Engineer: This site on Flowering locus T, the flowering signal of plants, combines a helix bearing acidic and hydrophobic side chains with loops full of polar groups. How does an antibody Fv cover the greasy parts while replacing the hydrogen bonds those polar groups make with water?

The target sequence: MPSTSRNPLVVGRVIGEVIDPFECSIPFRVSYGNREVNNGCELKPSQVVNQPRVTVGGDDLRNFYTLVLVDPDAPSPSNPNSREYLHWLVTDIPATTGASFGNEVVSYESPRPTMGIHRFVFVLFRQQYRQRVYAPGWRQNFNTREFAELYNLGLPAAAVFFNCQRETGSGGRTF

The starting Fv, numbered sequentially along each chain: VH: QVKLVQSGAEVKKPGASVKVSCKASGYTFTDYYIAWVRQAPGQGLEWIGEINAQDGETNYAQKFQGRATMTADTSTSTVYMELSSLRSEDTAVYYCARNAANFPVLRVWGQGTTVTVSS VL: DIQMTQSPSSLSASVGDRVTITCQASQDIGYYLNWYQQKPGKAPKLLIYYIEILRSGVPSRFSGSGSGTDYTFTISSLQPEDIATYYCQQHDYSGSTFGGGTKVEIK

Backbone model:
């Protein structure tokens, strides 16, 4: 069996349900405060309220990237009628920079799952050229594969996901 | 390979109904809508409606409201379009085509099904 | 339902000519305006979507433009393989409408 069977994106069904198999081609980091997102890690809604720091590697500023953040489990994993829910869309991110240097087409909406454990998936695509990207009419039913096809983005250059579920109680601990 | 394969030609009398199928393959059936578009001989394209394969929700053009009925069978990845109370002006080639809710662009089309309504 | 008025209904042009087809919507539409090519006996083929975006593999001689109610499809230098009927299509929340089509022939 090839080593791809141990790929966290495959195990987490991100490959299959959101994107097709791909080879990672660029360093890609996502951090909420001091916490870096590693595939399959758990983050609480209170930890992801504000948009994360995103860093895109590479060595040629003329290469541009598109970033999406989607929830394939909205409104719940057992009945995901809104699959995929679009949480963030940033285009024209230059290689060697991050999301703050891109064009924010759809603003960051913090993950707030109400039922079940949701996957929140960052997908980074290499653009073949600059083109206008229109904000979709709504966040529900985004369909990352169709988006990538229509904008000629090809397979992902990188992806990472975290798991998130509703926090119980009064909203956590106070220092 | 994304593919839509439609059922064969039909000949019907006025007043009858016809049910055309569209079988999808090569993609996750429930992630997309299927639209139906018809074209009478020598005429343009006419949008009939669409169905969300996930939950069966439909949206019909006003002209077809009450006569067209679309259903989806997720176990066979097949959409059906039934048109009732047929008239001679319903003679056309009927196409299914795929679009996504948030990206209403008909990239993939079936081969078409000819429906002939004659007395 | 939104009405789409496409003109002309047919045209003849020589190879190399610039061809222009227009669509007018009955009201302002967003950016969901697409253009399709259809050859006899075949299903329609998407060429341009969202007013101006060329589908991958579509030759650069095809272009689209417009806003509001007025939209234009252009073939900058007509080729023999471009003989077809061309349709605009709008899609909004309530449904979709095609223009009446433009048959393009070679003189």
């Amino acid at each position: 069996m090839p080593s791809t069977s141990r790929n966290p994106l495959v195990v987490g069904r991100v490959i299959g349900e959101v994107i097709d198999p791909f080879e990672c081609s660029i360093p890609f980091r996502v951090s909420y405060g001091n916490r870096e997102v590693n595939n399959g890690c758990e983050l609480k809604p209170s930890q992801v309220v504000n948009q994360p720091r995103v860093t895109v590697g590479g060595d040629d500023l003329r290469n541009f990237y598109t970033l999406v953040l989607v929830d394939p489990d909205a409104p719940s994993p057992s009945n995901p009628n809104s699959r995929e829910y679009l949480h963030w869309l940033v285009t024209d991110i230059p290689a060697t920079t991050g999301a703050s240097f891109g064009n924010e087409v759809v603003s960051y909406e913090s993950p707030r799952p109400t039922m079940g454990i949701h996957r929140f998936v960052f997908v980074l695509f290499r653009q073949q050229y600059r083109q206008r990207v229109y904000a979709p009419g709504w966040r529900q039913n985004f369909n990352t594969r169709e988006f990538a096809e229509l904008y000629n983005l090809g397979l992902p250059a990188a992806a990472v996901f975290f798991n998130c579920q509703r926090e119980t109680g009064s909203g956590g601990r106070t220092f | 390979q994304v593919k839509l394969v439609q059922s064969g030609a039909e000949v019907k009398k006025p007043g009858a109904s016809v049910k055309v199928s569209c079988k999808a393959s090569g993609y996750t059936f429930t992630d997309y809508y299927i639209a139906w578009v018809r074209q009478a001989p020598g005429q343009g394209l006419e949008w009939i409606g669409e169905i969300n394969a996930q939950d069966g929700e439909t949206n019909y053009a006003q002209k077809f409201q009450g006569r067209a009925t679309m259903t989806a069978d997720t176990s066979t990845s097949t959409v059906y379009m039934e048109l009732s109370s047929l008239r001679s002006e319903d003679t056309a080639v009927y196409y299914c085509a795929r679009n996504a809710a948030n990206f209403p662009v008909l990239r993939v089309w079936g081969q078409g099904t000819t429906v002939t309504v004659s007395s | 339902d939104i009405q789409m008025t496409q003109s002309p209904s047919s045209l003849s042009a020589s190879v190399g000519d610039r061809v222009t087809i227009t669509c007018q919507a009955s009201q302002d539409i967003g950016y969901y305006l697409n253009w399709y090519q259809q050859k006899p006996g075949k299903a329609p083929k998407l060429l341009i979507y969202y007013i101006e975006i060329l589908r991958s593999g579509v030759p650069s001689r095809f272009s689209g433009s417009g806003s509001g109610t007025d939209y234009t499809f252009t073939i900058s230098s007509l080729q023999p393989e471009d003989i077809a009927t061309y349709y605009c299509q709008q899609h909004d929340y309530s449904g979709s409408t095609f223009g009446g089509g433009t048959k393009v022939e070679i003189k």

Analyst: All structures and binding outcomes here are computed, not measured. At the start, the heavy-chain CDR-H3 spans the target's Glu146 to Leu150 and the loop around Trp138, while light-chain residues meet the target's Tyr134 and Tyr151.

Engineer: What happens with serine in place of light-chain Tyr50?

Analyst: That is predicted to be strongly deleterious. In the parent, this CDR-L2 tyrosine rests against the target's Tyr134 and Tyr151, and the variant has no reliable binding geometry. Serine is probably too small to replace the ring's surface.

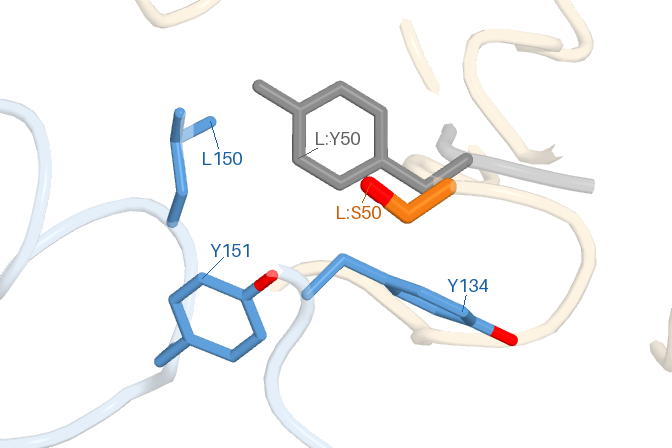
Serine in place of light-chain Tyr50 near the target's Tyr134 and Tyr151, with the old side chain gray, the new one orange and target residues blue. These views use one predicted model apiece and draw its polar contacts as dashes; the discussion ignores those that don't recur across predictions.

Engineer: And threonine in place of light-chain Ile53?

Analyst: The change is predicted to be neutral, so the parent stays. Isoleucine touches the target's Tyr151, whereas threonine makes no lasting contact, and light-chain Tyr32 loses its hydrogen bond to the target's Gly137 backbone. Neither interaction seems essential.

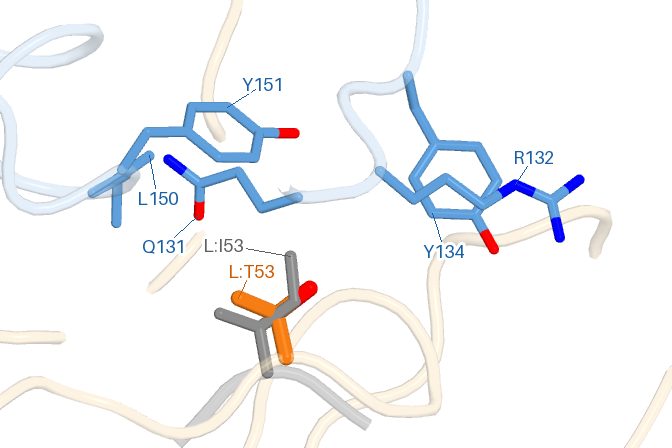
Threonine in place of light-chain Ile53, with the target's Arg132, Tyr134 and Tyr151.

Engineer: What about glycine in place of heavy-chain Arg98, with leucine in place of light-chain Glu52?

Analyst: The pair is predicted to be highly deleterious. Arg98 forms a salt bridge with the target's Glu146, while Glu52 only grazes the target's Arg132 and Tyr134. The variant cannot be placed with confidence. Losing the charge pair is a plausible cause, but neither change is tested alone.

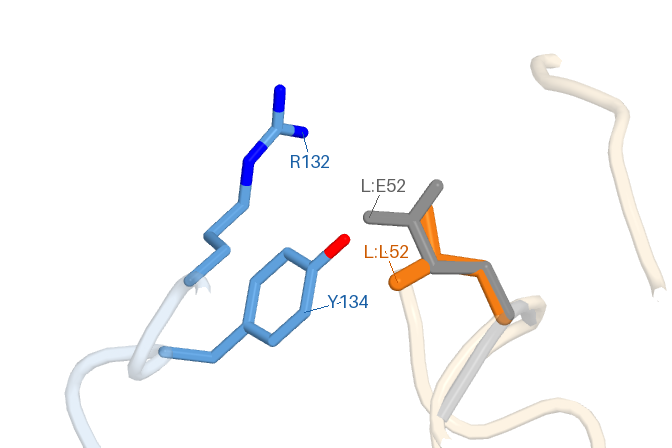
Leucine in place of light-chain Glu52, overlaid on the parent's pose beside the target's Arg132 and Tyr134.

Engineer: Take asparagine in place of heavy-chain Arg98, tyrosine in place of heavy-chain Phe103, isoleucine in place of heavy-chain Val105 and isoleucine in place of light-chain Tyr50.

Analyst: This variant is predicted to be severely deleterious, and its placement is uncertain. In the parent, Phe103 lies against the target's Phe142, Glu146, Phe147 and Leu150, with Val105 also on Leu150. A hydroxyl may sit poorly in that largely nonpolar patch, but the Arg98 charge and Tyr50 ring disappear too.

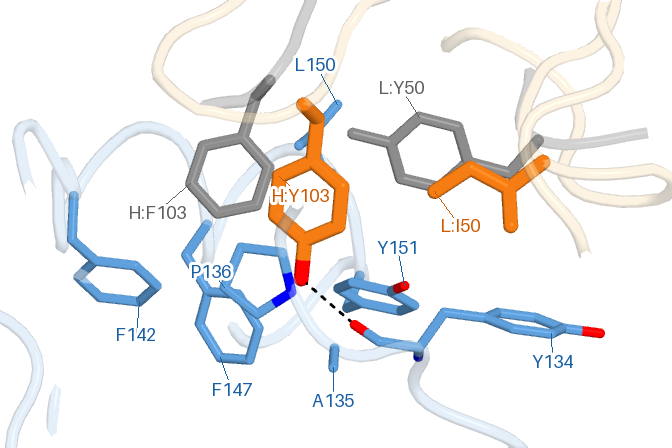
Tyrosine in place of heavy-chain Phe103 and isoleucine in place of light-chain Tyr50, with the target's Tyr134, Phe142, Phe147 and Leu150.

Engineer: How about leucine in place of heavy-chain Ala101 and threonine in place of heavy-chain Phe103, plus phenylalanine in place of both light-chain Tyr50 and Ile51?

Analyst: Together they are predicted to be deleterious. Leu101 and Phe51 make fuller contact than before with the target's Asn141 and Tyr134, respectively. However, Thr103 reaches only the target's Leu150, and Phe50 keeps the target's Tyr134 but loses Tyr151. The added contacts may not repay uncovering the hydrophobic patch.

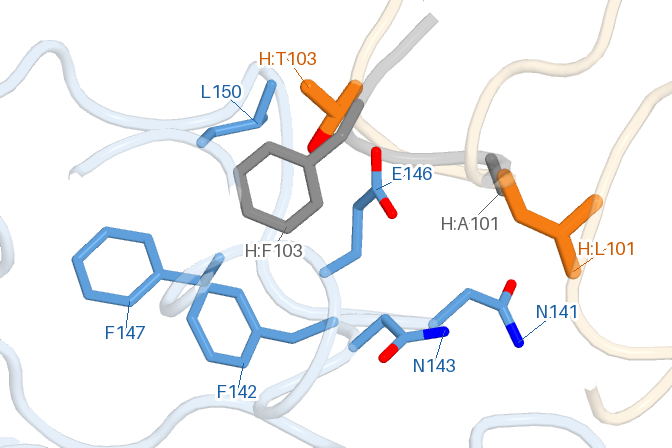
Threonine in place of heavy-chain Phe103 and leucine in place of heavy-chain Ala101, with the target's Asn141, Phe142, Phe147 and Leu150.

Engineer: What of phenylalanine in place of heavy-chain Arg107, with isoleucine in place of light-chain Tyr50?

Analyst: A strongly deleterious effect is predicted, with no dependable arrangement of the complex. Arg107 pairs with the target's Glu146 and Glu149, which an uncharged ring cannot mimic. Removing the aromatic contact of Tyr50 could matter just as much.

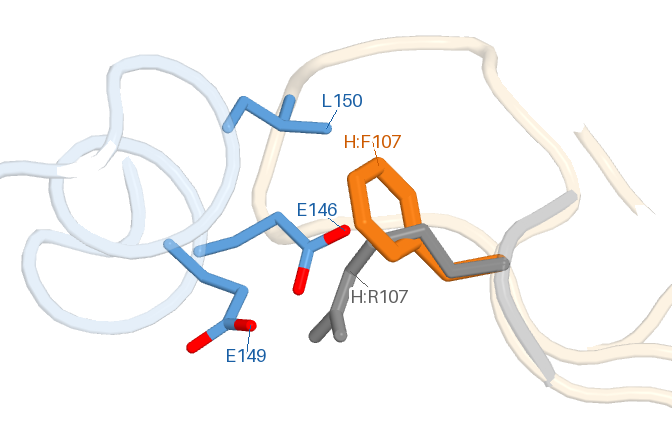
Phenylalanine in place of heavy-chain Arg107, overlaid on the parent's pose near the target's Glu146, Glu149 and Leu150.

Engineer: And histidine in place of light-chain Tyr31?

Analyst: This is predicted to be beneficial, and the variant becomes the parent. In CDR-L1, histidine keeps the contact with the target's Tyr134 but drops the hydrogen bond to its Ala135 backbone. Light-chain Tyr93 takes over from light-chain Tyr32 in bonding to the target's Gly137 backbone, while light-chain Tyr50 leaves the target's Tyr151. The smaller ring may let neighbors settle better, though the contacts give no clear explanation.

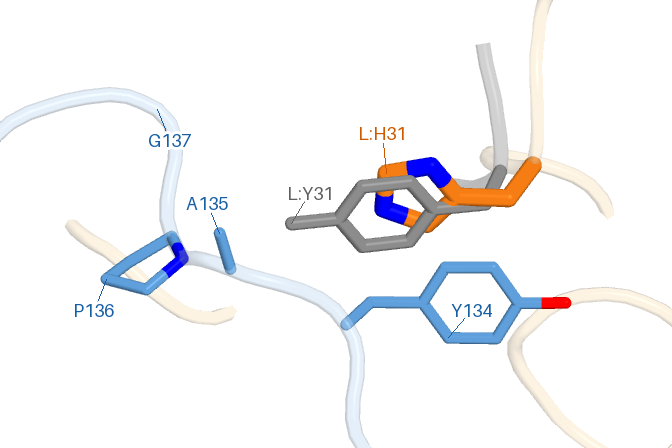
Histidine in place of light-chain Tyr31, with the target's Tyr134, Ala135 and Gly137.

Engineer: Consider these heavy-chain changes: proline in place of Ala53, glutamate in place of Gln54, lysine in place of Ala101 and phenylalanine in place of Leu106.

Analyst: The set is predicted to be beneficial and is carried forward. Glu54 stays against the target's Asn81, and Lys101 lies along the target's Asn141, which alanine scarcely reached. Positions 53 and 106 make no steady target contact before or after. Heavy-chain Asp31 and Asn102 actually lose interactions, so the gain has no obvious source.

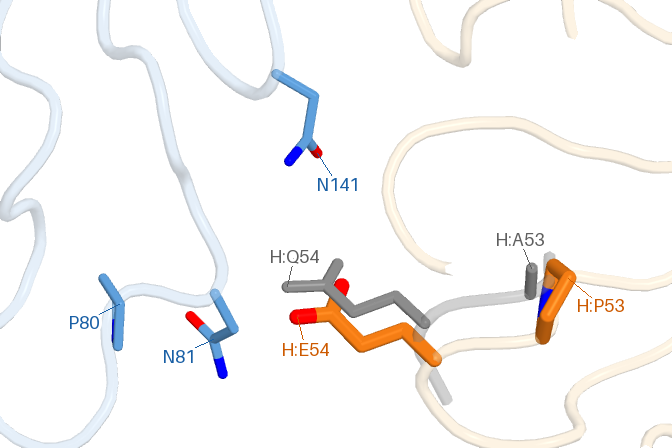
Glutamate in place of heavy-chain Gln54 and proline in place of heavy-chain Ala53, with the target's Pro80, Asn81 and Asn141.

Engineer: What about glutamine in place of heavy-chain Tyr32, glycine in place of heavy-chain Phe103, phenylalanine in place of light-chain Tyr50 and serine in place of light-chain Ile53?

Analyst: These are predicted to be highly deleterious, leaving no trustworthy model of the complex. In the parent, Tyr32 hydrogen-bonds to the target's Asn143 and Glu146, Tyr50 and Ile53 meet its Tyr134, and Phe103 covers its hydrophobic patch. Glycine offers that patch no side chain, a likely cost that cannot be separated from the others.

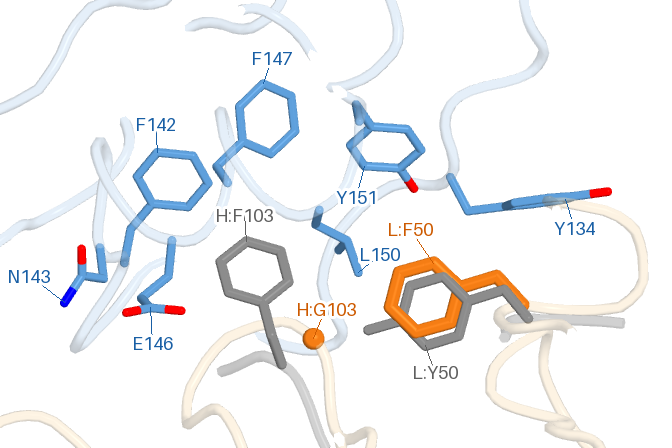
Glycine in place of heavy-chain Phe103 and phenylalanine in place of light-chain Tyr50, with the target's Tyr134, Phe142, Phe147 and Leu150.

Engineer: And histidine in place of heavy-chain Arg98, with tyrosine in place of heavy-chain Arg107?

Analyst: That combination is predicted to be severely deleterious, and no convincing pose emerges. The arginines form salt bridges with the target's Glu146 and, for Arg107, Glu149. Tyrosine is uncharged and histidine mostly so, probably leaving those acids without compensation.

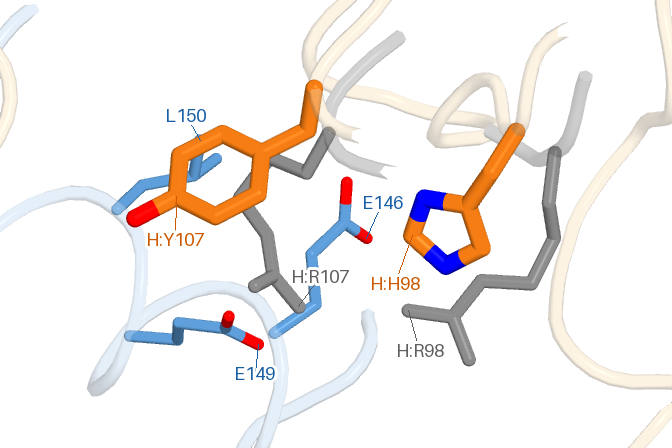
Tyrosine in place of heavy-chain Arg107 and histidine in place of heavy-chain Arg98, with the target's Glu146 and Glu149.

Engineer: How does tyrosine in place of heavy-chain Asn102 fare?

Analyst: It is predicted to be strongly deleterious. Asparagine hydrogen-bonds to the backbone of the target's Trp138 and Gln140, whereas tyrosine instead presses on its Pro136 and Phe142. Heavy-chain Arg98 also loses its salt bridge. A compact amide apparently fits this loop in a way a bulky ring cannot.

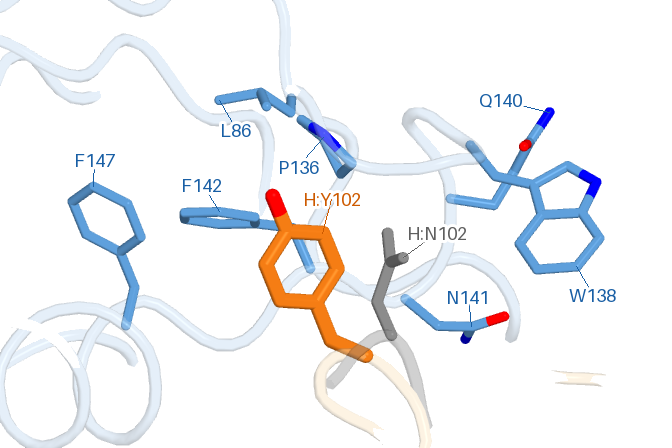
Tyrosine in place of heavy-chain Asn102, with the target's Pro136, Trp138, Gln140 and Phe142.

Engineer: What about leucine in place of heavy-chain Thr30 and arginine in place of heavy-chain Asn99?

Analyst: The pair is predicted to be beneficial, giving a new parent. Neither old residue steadily contacts the target, nor does Arg99, and Leu30 only brushes the target's Arg83. Yet heavy-chain Asp31 and Glu54 now form salt bridges with Arg83, and heavy-chain Asn102 regains contact with the target's Trp138. The effect looks indirect, perhaps through loop positioning.

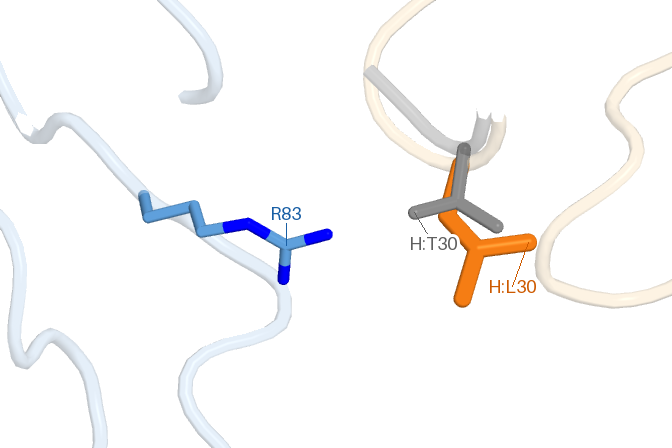
Leucine in place of heavy-chain Thr30, beside the target's Arg83.

Engineer: Take proline in place of heavy-chain Lys101, serine in place of heavy-chain Asn102, tyrosine in place of light-chain His31 and leucine in place of light-chain Tyr32.

Analyst: This variant is predicted to be deleterious. Pro101 still touches the target's Asn141, Tyr31 recovers the bond to its Ala135 backbone, and Leu32 loses a marginal contact with its Gly137. Ser102 bonds to the target's backbone at Gln140 and Asn141 but gives up Gly137 and Trp138. The salt bridges to the target's Arg83 also vanish, so several losses may contribute.

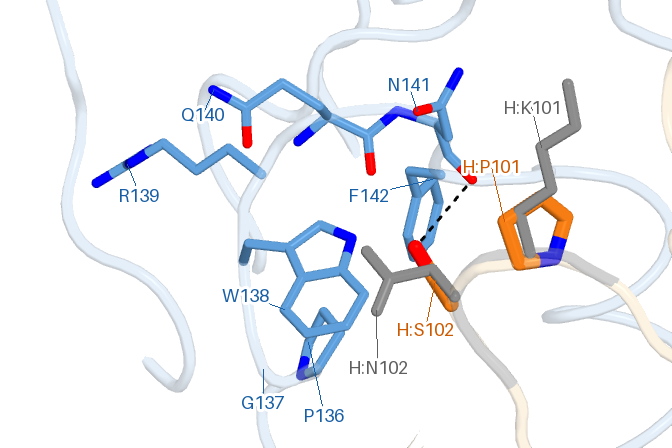
Serine in place of heavy-chain Asn102 and proline in place of heavy-chain Lys101, with the target's Gly137, Trp138, Gln140 and Asn141.

Engineer: And phenylalanine in place of light-chain Leu54?

Analyst: The predicted effect is neutral, and the parent stands. Leucine's backbone hydrogen-bonds to the target's Asn152, while phenylalanine only skims the target's Leu150 and Asn152. This peripheral bond seems to contribute little.

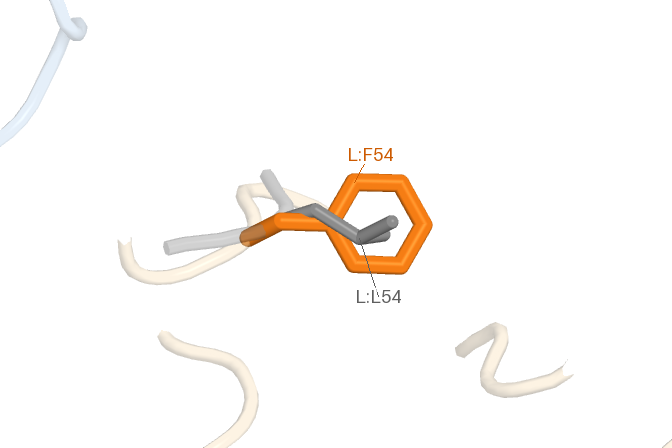
Phenylalanine in place of light-chain Leu54, with no target residue near enough to be drawn.

Engineer: What about lysine in place of heavy-chain Tyr32, tryptophan in place of heavy-chain Phe103, and phenylalanine in place of both light-chain Tyr49 and Ile53?

Analyst: Overall they are predicted to be neutral and are not kept. Trp103 retains the hydrophobic patch, adds the target's Pro136 and Tyr151, and bonds to its Phe142 backbone. Phe53 extends to the target's Arg132. But Lys32 loses the hydrogen bonds to the target's Asn143 and Glu146, Phe49 loses those to its Leu150 and Tyr151 backbone, and heavy-chain Glu54 and Arg98 lose salt bridges. Extra packing may offset the polar losses.

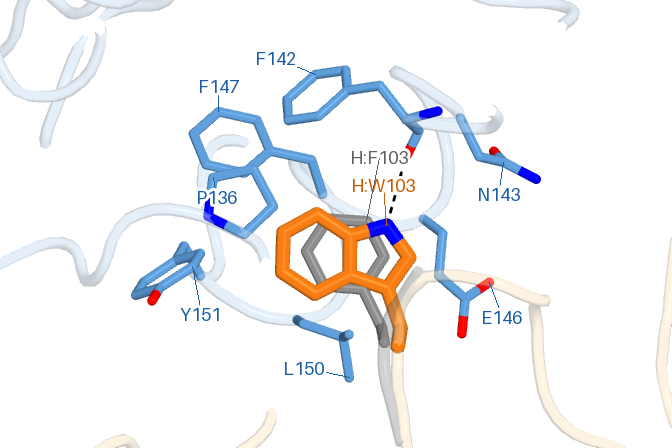
Tryptophan in place of heavy-chain Phe103, with the target's Pro136, Phe142, Phe147, Leu150 and Tyr151.

Engineer: Which design comes out best?

Analyst: The one carrying heavy-chain Leu30, Pro53, Glu54, Arg99, Lys101 and Phe106 with light-chain His31. It is predicted to be far better than the start, with a confidently modelled interface.

Its sequence: VH: QVKLVQSGAEVKKPGASVKVSCKASGYTFLDYYIAWVRQAPGQGLEWIGEINPEDGETNYAQKFQGRATMTADTSTSTVYMELSSLRSEDTAVYYCARRAKNFPVFRVWGQGTTVTVSS VL: DIQMTQSPSSLSASVGDRVTITCQASQDIGHYLNWYQQKPGKAPKLLIYYIEILRSGVPSRFSGSGSGTDYTFTISSLQPEDIATYYCQQHDYSGSTFGGGTKVEIK

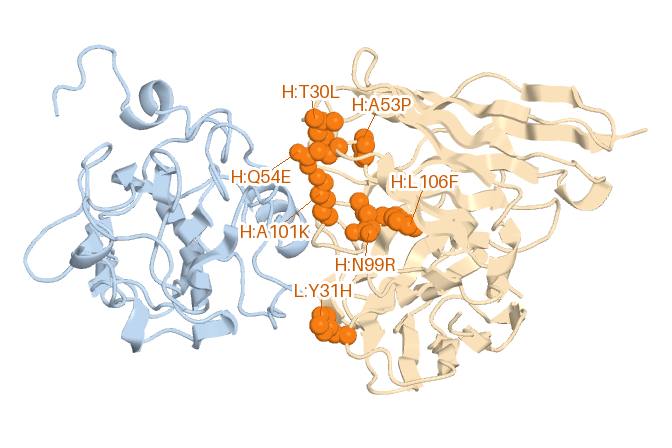
The final complex, with the target pale blue, the binder pale orange and side chains that differ from the start as orange spheres.

Engineer: So what does this target want from a binder?

Analyst: The predictions favor a large aromatic at heavy-chain 103 over the target's Phe142, Phe147 and Leu150, and arginines at heavy-chain 98 and 107 facing its Glu146 and Glu149, although those positions are only changed in combination. They favor asparagine at heavy-chain 102 for the loop backbone, and tyrosine at light-chain 50 and histidine at light-chain 31 against the target's Tyr134. Acids at heavy-chain 31 and 54 suit the target's Arg83, while light-chain 53 and 54 tolerate some variation. The predictions disfavor shrinking the central aromatics, removing the positive charge opposite the helix, or putting a bulky ring where asparagine meets the target's backbone.